The starting design was a nanobody (VHH) of 113 residues that sat side-on against a TusA family sulfurtransferase from an unclassified Psychrobacter, using its framework as well as its CDR loops. All structures and binding effects described here were computed, not measured.

Target sequence: MSLSAHTAPTDAQPWLAKLPTEITETLTAPIETFIDGRNLACPMPLLKTKVGLRTVNMGNMLYLLATDPNSQTDIQAFCRQSNLPLYQYTTPNDTTEGFVYHFFILKSQ

Starting nanobody: DVQLVESGGGLVQPGGSLRLSCAASESISRYKYMAWYRQGPGEQRELVAVIWRTGKTEYADSVKGRFTISRDNAKNMVYLLMSNLRPEDTAVYYCNRDNKEPWGQGTQVTVSS

Folding the sequences together gives this model.
Amino acid sequence: MSLSAHTAPTDAQPWLAKLPTEITETLTAPIETFIDGRNLACPMPLLKTKVGLRTVNMGNMLYLLATDPNSQTDIQAFCRQSNLPLYQYTTPNDTTEGFVYHFFILKSQ
Amino acid sequence: DVQLVESGGGLVQPGGSLRLSCAASESISRYKYMAWYRQGPGEQRELVAVIWRTGKTEYADSVKGRFTISRDNAKNMVYLLMSNLRPEDTAVYYCNRDNKEPWGQGTQVTVSS
């Protein structure tokens, strides 16, 4: 497990464990905040992300989960407009028979 | 320690078809889901298709309508039927259960004209 995964919030760690090591090793900054936005319709995952980023230290990451496919468009557009690097990964959902979208947003500004 | 062994890859022309197989060393009926992932040259591993214990399936947008995941619980096998293959489908294909390590070695699919 990478340093970023190792130091992430406790509630994030089961979700990071679902990602291939090659993905977690590409995350070069600490994950400071974890937002479980599963089962929330857009725009709620984006709104929680905006609030959460206010308290993330420069150079650290916010980790967001979402299950609404429309959150992908929301998060991608926000990160593009805000000039924030965005890393994404998708896994099967264990409970709702859909996808879980994983977003890692680097607070570079 | 479950072992998942992928097979059935090969070289195929655009528009061609392949069927990949994944053999499990234990009963797959207890898993929440089985999935196929792929990793292309210089790319990260990505989810391609999933089949849940209920039999429901879901696919990445890039392969919908062209790929079909299926399973045979009696044989502990999962399959990926790939049709109308394109060069961008070139990748190492991995099967996985419940999104847990370890990953197998995968099977190479190469689509080239």

Numbering is sequential along each chain rather than by an antibody scheme. The nanobody's CDR1 and CDR2 covered the target's strand-and-loop segment from P92 to F99, which presents the acidic D94 and E97. Framework L47 lay against target T90 to P92 and F99, while framework Q44 and R45 met helical target residues I23 and E22. CDR3 hydrogen-bonded to target K18 and T21. Each design applied edits to the baseline, the best nanobody so far.

The first design was W52F/T54S, in CDR2. W52 had hydrogen-bonded to the target's N93 backbone and rested on E97 and G98, and T54 had bonded to E97. The modelled interface improved, and this became the baseline. F52 gave up the hydrogen bond but spread across target P92, N93, D94, E97 and G98, while S54 kept the bond to E97. The smaller ring may have fitted this turn more closely, although neither edit was tested alone.

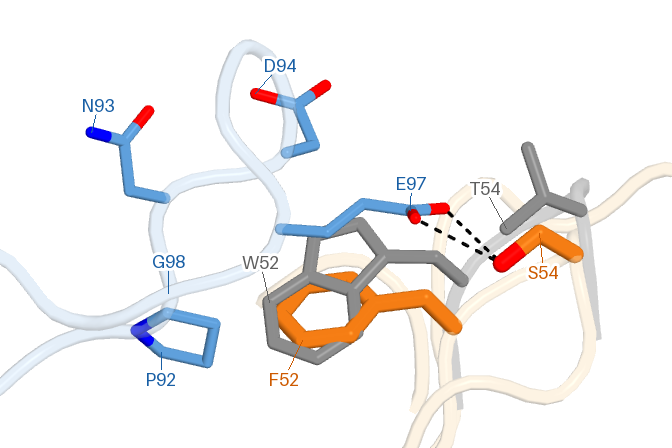
W52F/T54S beside target P92, N93, D94, E97 and G98, with old side chains gray, new ones orange and target residues blue. Here and below, any dashes link polar atoms that lie close in one sampled model; the text follows the consensus of the predictions, so the two can differ.

F52A/S54R replaced that ring and the hydroxyl bonded to target E97. The modelled interface deteriorated sharply, and no reliable binding arrangement emerged. Arginine's charge suits a glutamate in principle, but probably could not offset the ring's loss.

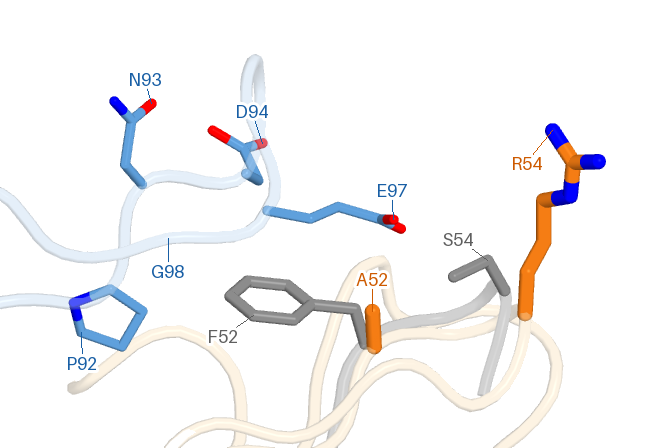
F52A/S54R overlaid on the earlier pose, near target P92 to D94 and E97.

Y33L/F52Y changed a CDR1 tyrosine lying against target P92 and added a hydroxyl to the ring covering the turn. The result was a deterioration of the modelled interface. L33 reached target P92 and D94, but binder K32 lost D94. Y52 bonded to the target's N93 and G98 backbone while leaving P92 and D94, suggesting that polar bonds poorly replaced broad contact.

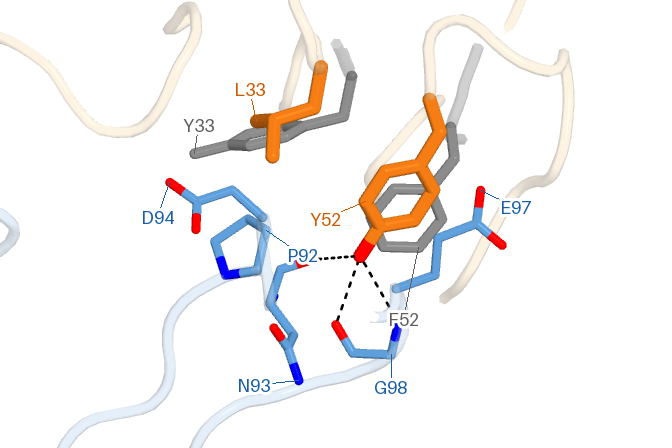
Y33L/F52Y with target P92 to D94, E97 and G98.

In Y33M/S54T, the residues replaced had touched target P92 and E97, respectively. The modelled interface deteriorated greatly, leaving the nanobody's placement uncertain. Threonine had bonded to E97 in the starting design, so there was no simple explanation.

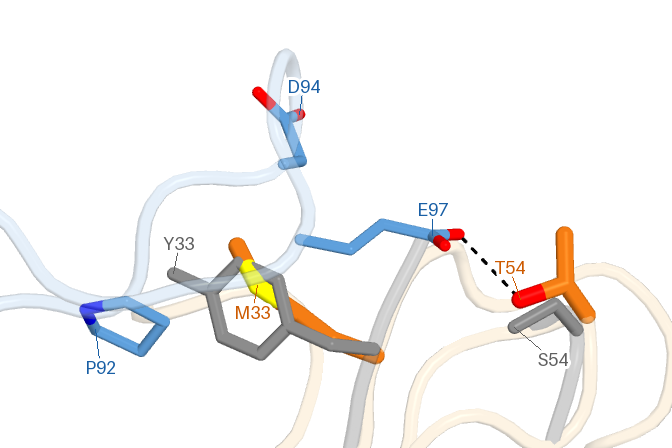
Y33M/S54T near target P92, D94 and E97.

K32L/S54I/K56Y removed K32's salt bridge to target D94, along with the hydrogen bonds from S54 and K56 to target E97. A steep deterioration followed, with no dependable model of the complex. Stripping polar partners from both acidic residues was a plausible cause.

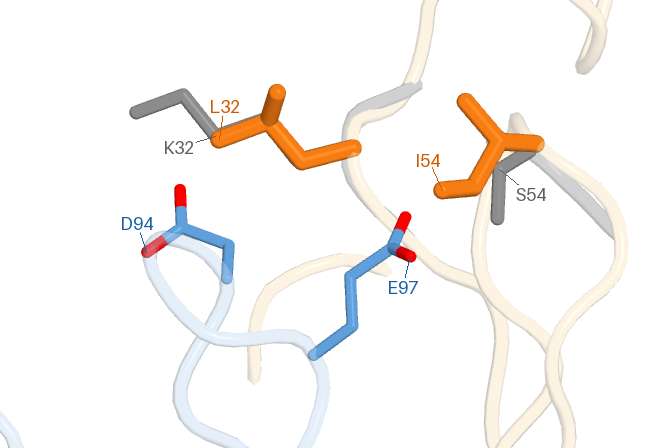
K32L/S54I overlaid on the earlier pose, near target D94 and E97.

Y33R/F52R put arginines in place of both rings that touched target P92. The modelled interface deteriorated badly and could not be placed with confidence. Despite the nearby acids, flexible charged chains were probably poor covers for a proline.

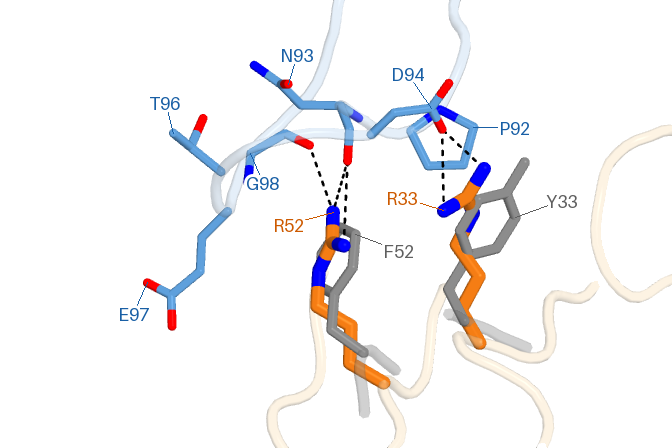
Y33R/F52R near target P92 to D94 and T96 to G98.

F52Q/S54H exchanged the ring over the target's turn and the serine bonded to E97 for an amide and an imidazole. Deterioration was severe, and the model settled on no trustworthy arrangement. Both can form hydrogen bonds, but glutamine presumably lacked the ring's nonpolar face.

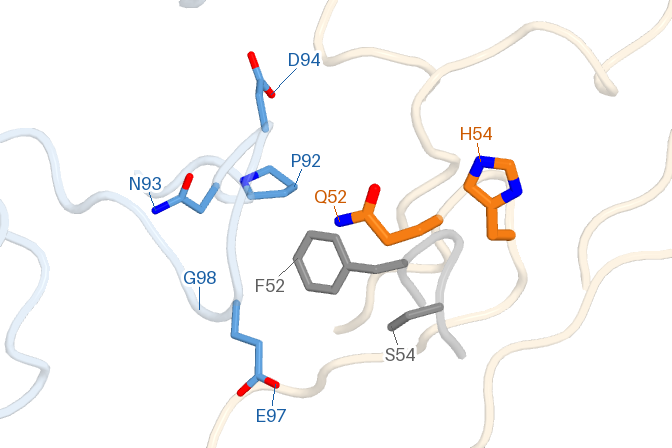
F52Q/S54H near target P92 to D94, E97 and G98.

F52E/K56N/Y59F altered the same ring, the lysine against target E97 and a tyrosine that grazed target F99. The modelled interface deteriorated heavily, with no reliable placement. Adding an acid and removing a base beside target D94 and E97 probably created repulsion.

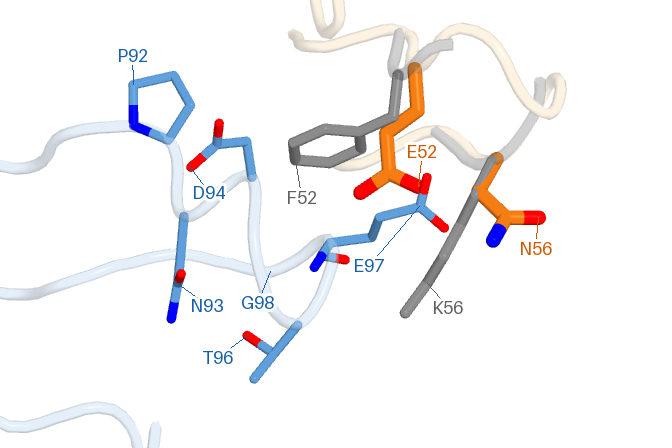
F52E/K56N overlaid on the earlier pose, near target D94, E97 and their neighbours.

F52K/Y59F/E101L paired replacement of the ring with edits at two marginal contacts, to target F99 and T21. Here the modelled interface deteriorated. K52 bonded to the target's N93 and T96 backbone, and F59 and L101 remained marginal. Binder K56 gained a salt bridge to target E97, but S54 lost its bond there. The new polar contacts apparently did not make up for the ring.

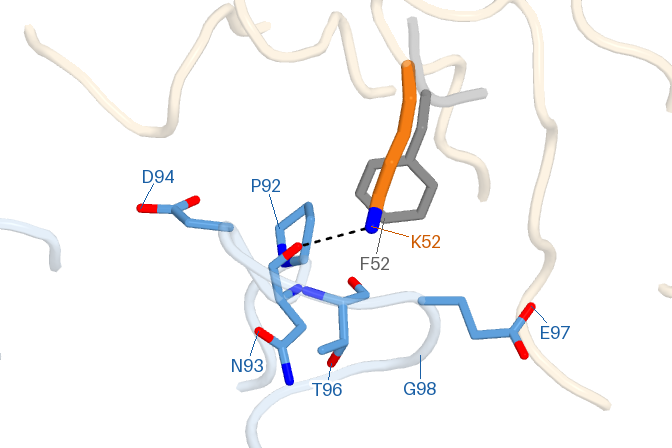
F52K with target N93, T96 and neighbouring residues.

F52E/S54R/K56Y replaced three residues that all touched target E97. The modelled interface deteriorated drastically, and the complex was left ill-defined. Glutamate again faced an acidic turn, which a neighbouring arginine may have been unable to counter.

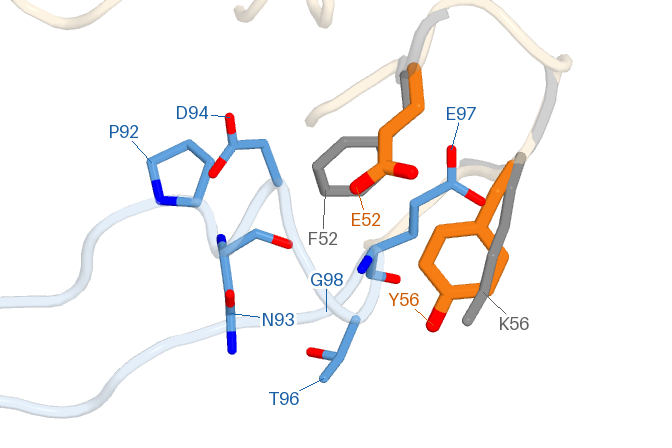
F52E/K56Y overlaid on the earlier pose, near target D94, E97 and their neighbours.

F52Y/N99T/E101D edited the ring on the turn and two CDR3 residues: N99, bonded to the target's K18 backbone, and E101, which brushed target T21. The modelled interface deteriorated. D101 gained hydrogen bonds to T21, but T99 made no lasting contact and Y52 held only the target's N93 backbone. Those losses probably outweighed the gain.

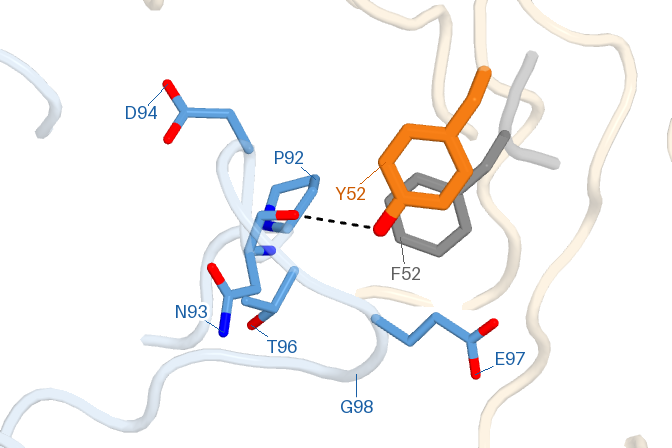
F52Y with target N93 and the surrounding turn.

F52N/E58T/Y59M changed the ring together with E58, which lay against target F99, and Y59, which skimmed it. A large deterioration left no credible binding arrangement. Asparagine was probably too small and polar to cover the turn, though the other edits may have contributed.

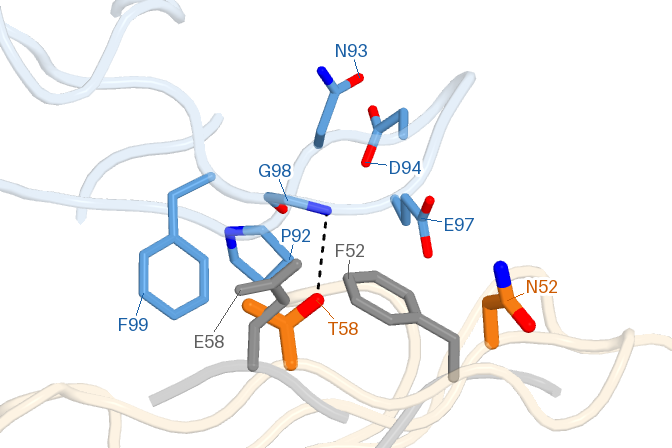
F52N/E58T near target P92 to D94 and E97 to F99.

Y33Q/E58K/K100A replaced the residues against target P92 and F99, plus a CDR3 lysine with no stable target contact. The modelled interface deteriorated substantially. Q33 still touched P92, and K58 met target G98 and F99, but binder K32 lost its salt bridge, F52 left target D94, and K56 lost its backbone bond to E97. A polar amide at 33 may have supported this region poorly.

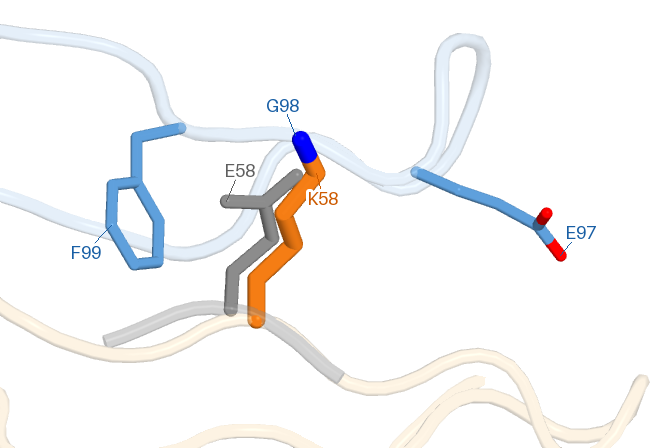
E58K with target E97, G98 and F99.

K32T/Y33T/F52H altered the salt bridge to target D94 and both rings over P92. Again the modelled interface deteriorated steeply. Both threonines touched D94, but neither could supply a charge, and H52 only grazed the turn. Binder N99 also lost target K18. Smaller, polar side chains probably covered the site too loosely.

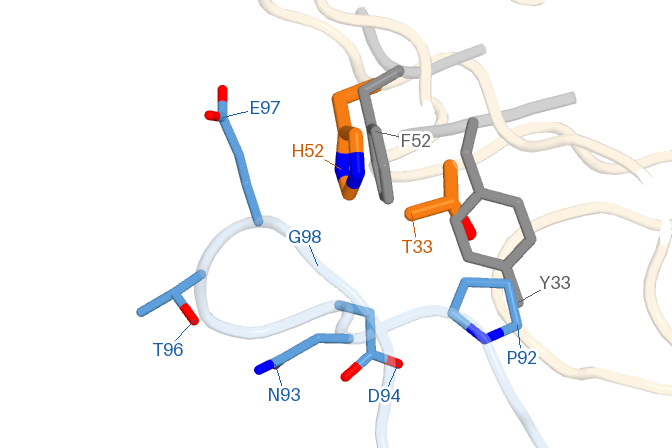
Y33T/F52H with target P92 to D94 and T96 to G98.

K32R/F52V changed the lysine paired with target D94 and the ring beside it. The modelled interface deteriorated strongly, with no convincing placement. Since arginine preserved the charge, valine's short reach was the likelier cause.

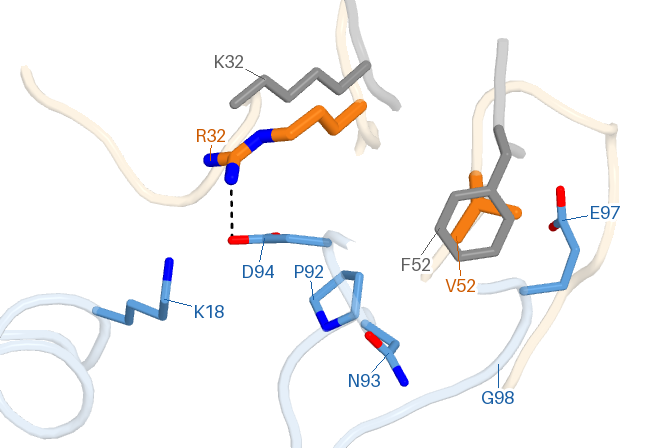
K32R/F52V overlaid on the earlier pose, near target K18, P92 to D94, E97 and G98.

Y33M/E58K/K100I revisited the contacts with target P92 and F99 and the unengaged CDR3 lysine. This time the modelled interface improved, and the design became the baseline. M33 lay against target P92 and D94, and K58 against G98 and F99. Binder E101 gained contact with target P20 and hydrogen bonds to T21, although K32's salt bridge was lost. I100 made no lasting contact. The contrast with Y33Q/E58K/K100A pointed to position 33 or 100, and nonpolar methionine plausibly suited the proline. Yet Y33M/S54T had fared badly, so its value probably depended on context.

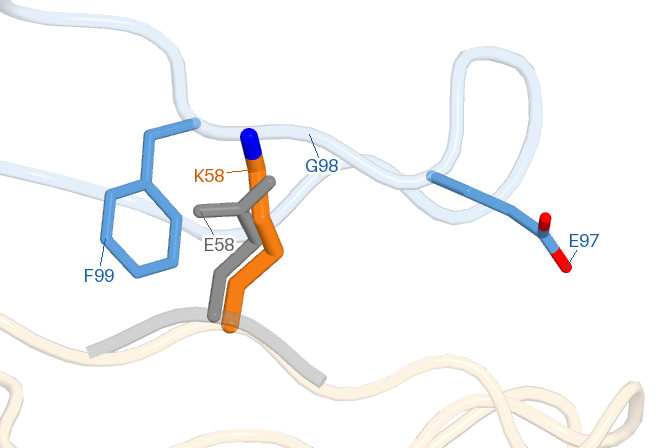
E58K beside target E97, G98 and F99.

This last design was the best overall, carrying Y33M/W52F/T54S/E58K/K100I. Its modelled interface was greatly improved over the start, though predicted with only moderate confidence.

Final nanobody: DVQLVESGGGLVQPGGSLRLSCAASESISRYKMMAWYRQGPGEQRELVAVIFRSGKTKYADSVKGRFTISRDNAKNMVYLLMSNLRPEDTAVYYCNRDNIEPWGQGTQVTVSS

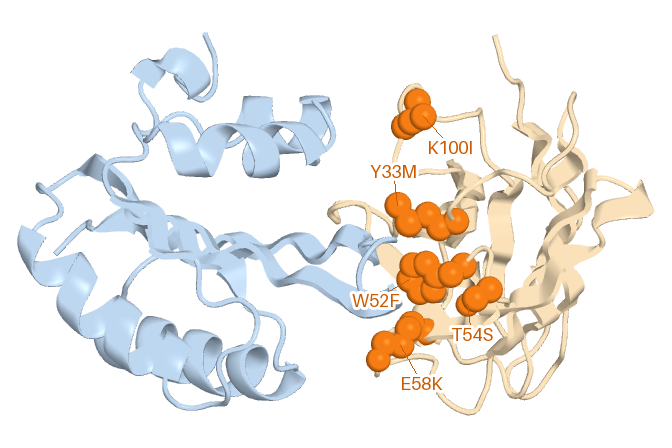
The final complex, with the target pale blue, the nanobody pale orange and side chains that differ from the start as orange spheres.

The predictions favored, above all, a nonpolar ring at binder position 52, spread over the target's turn from P92 to E97. Every design that replaced phenylalanine deteriorated, even with tyrosine, although other edits always accompanied the change. Around it they favored methionine at 33 against target P92, a small hydroxyl at 54 for E97, and lysines at 32, 56 and 58 along the acidic segment, where K32's salt bridge proved dispensable. The best design also kept L47 and V50 against target P92 and F99, Q44 against I23 and Q88, and R45 paired with E22, none of which was varied. Polar N99 and E101 held target K18 and T21. The choices to avoid were small, polar or charged residues at 52, bulky ones at 54, and trading broad contact across the turn for isolated hydrogen bonds.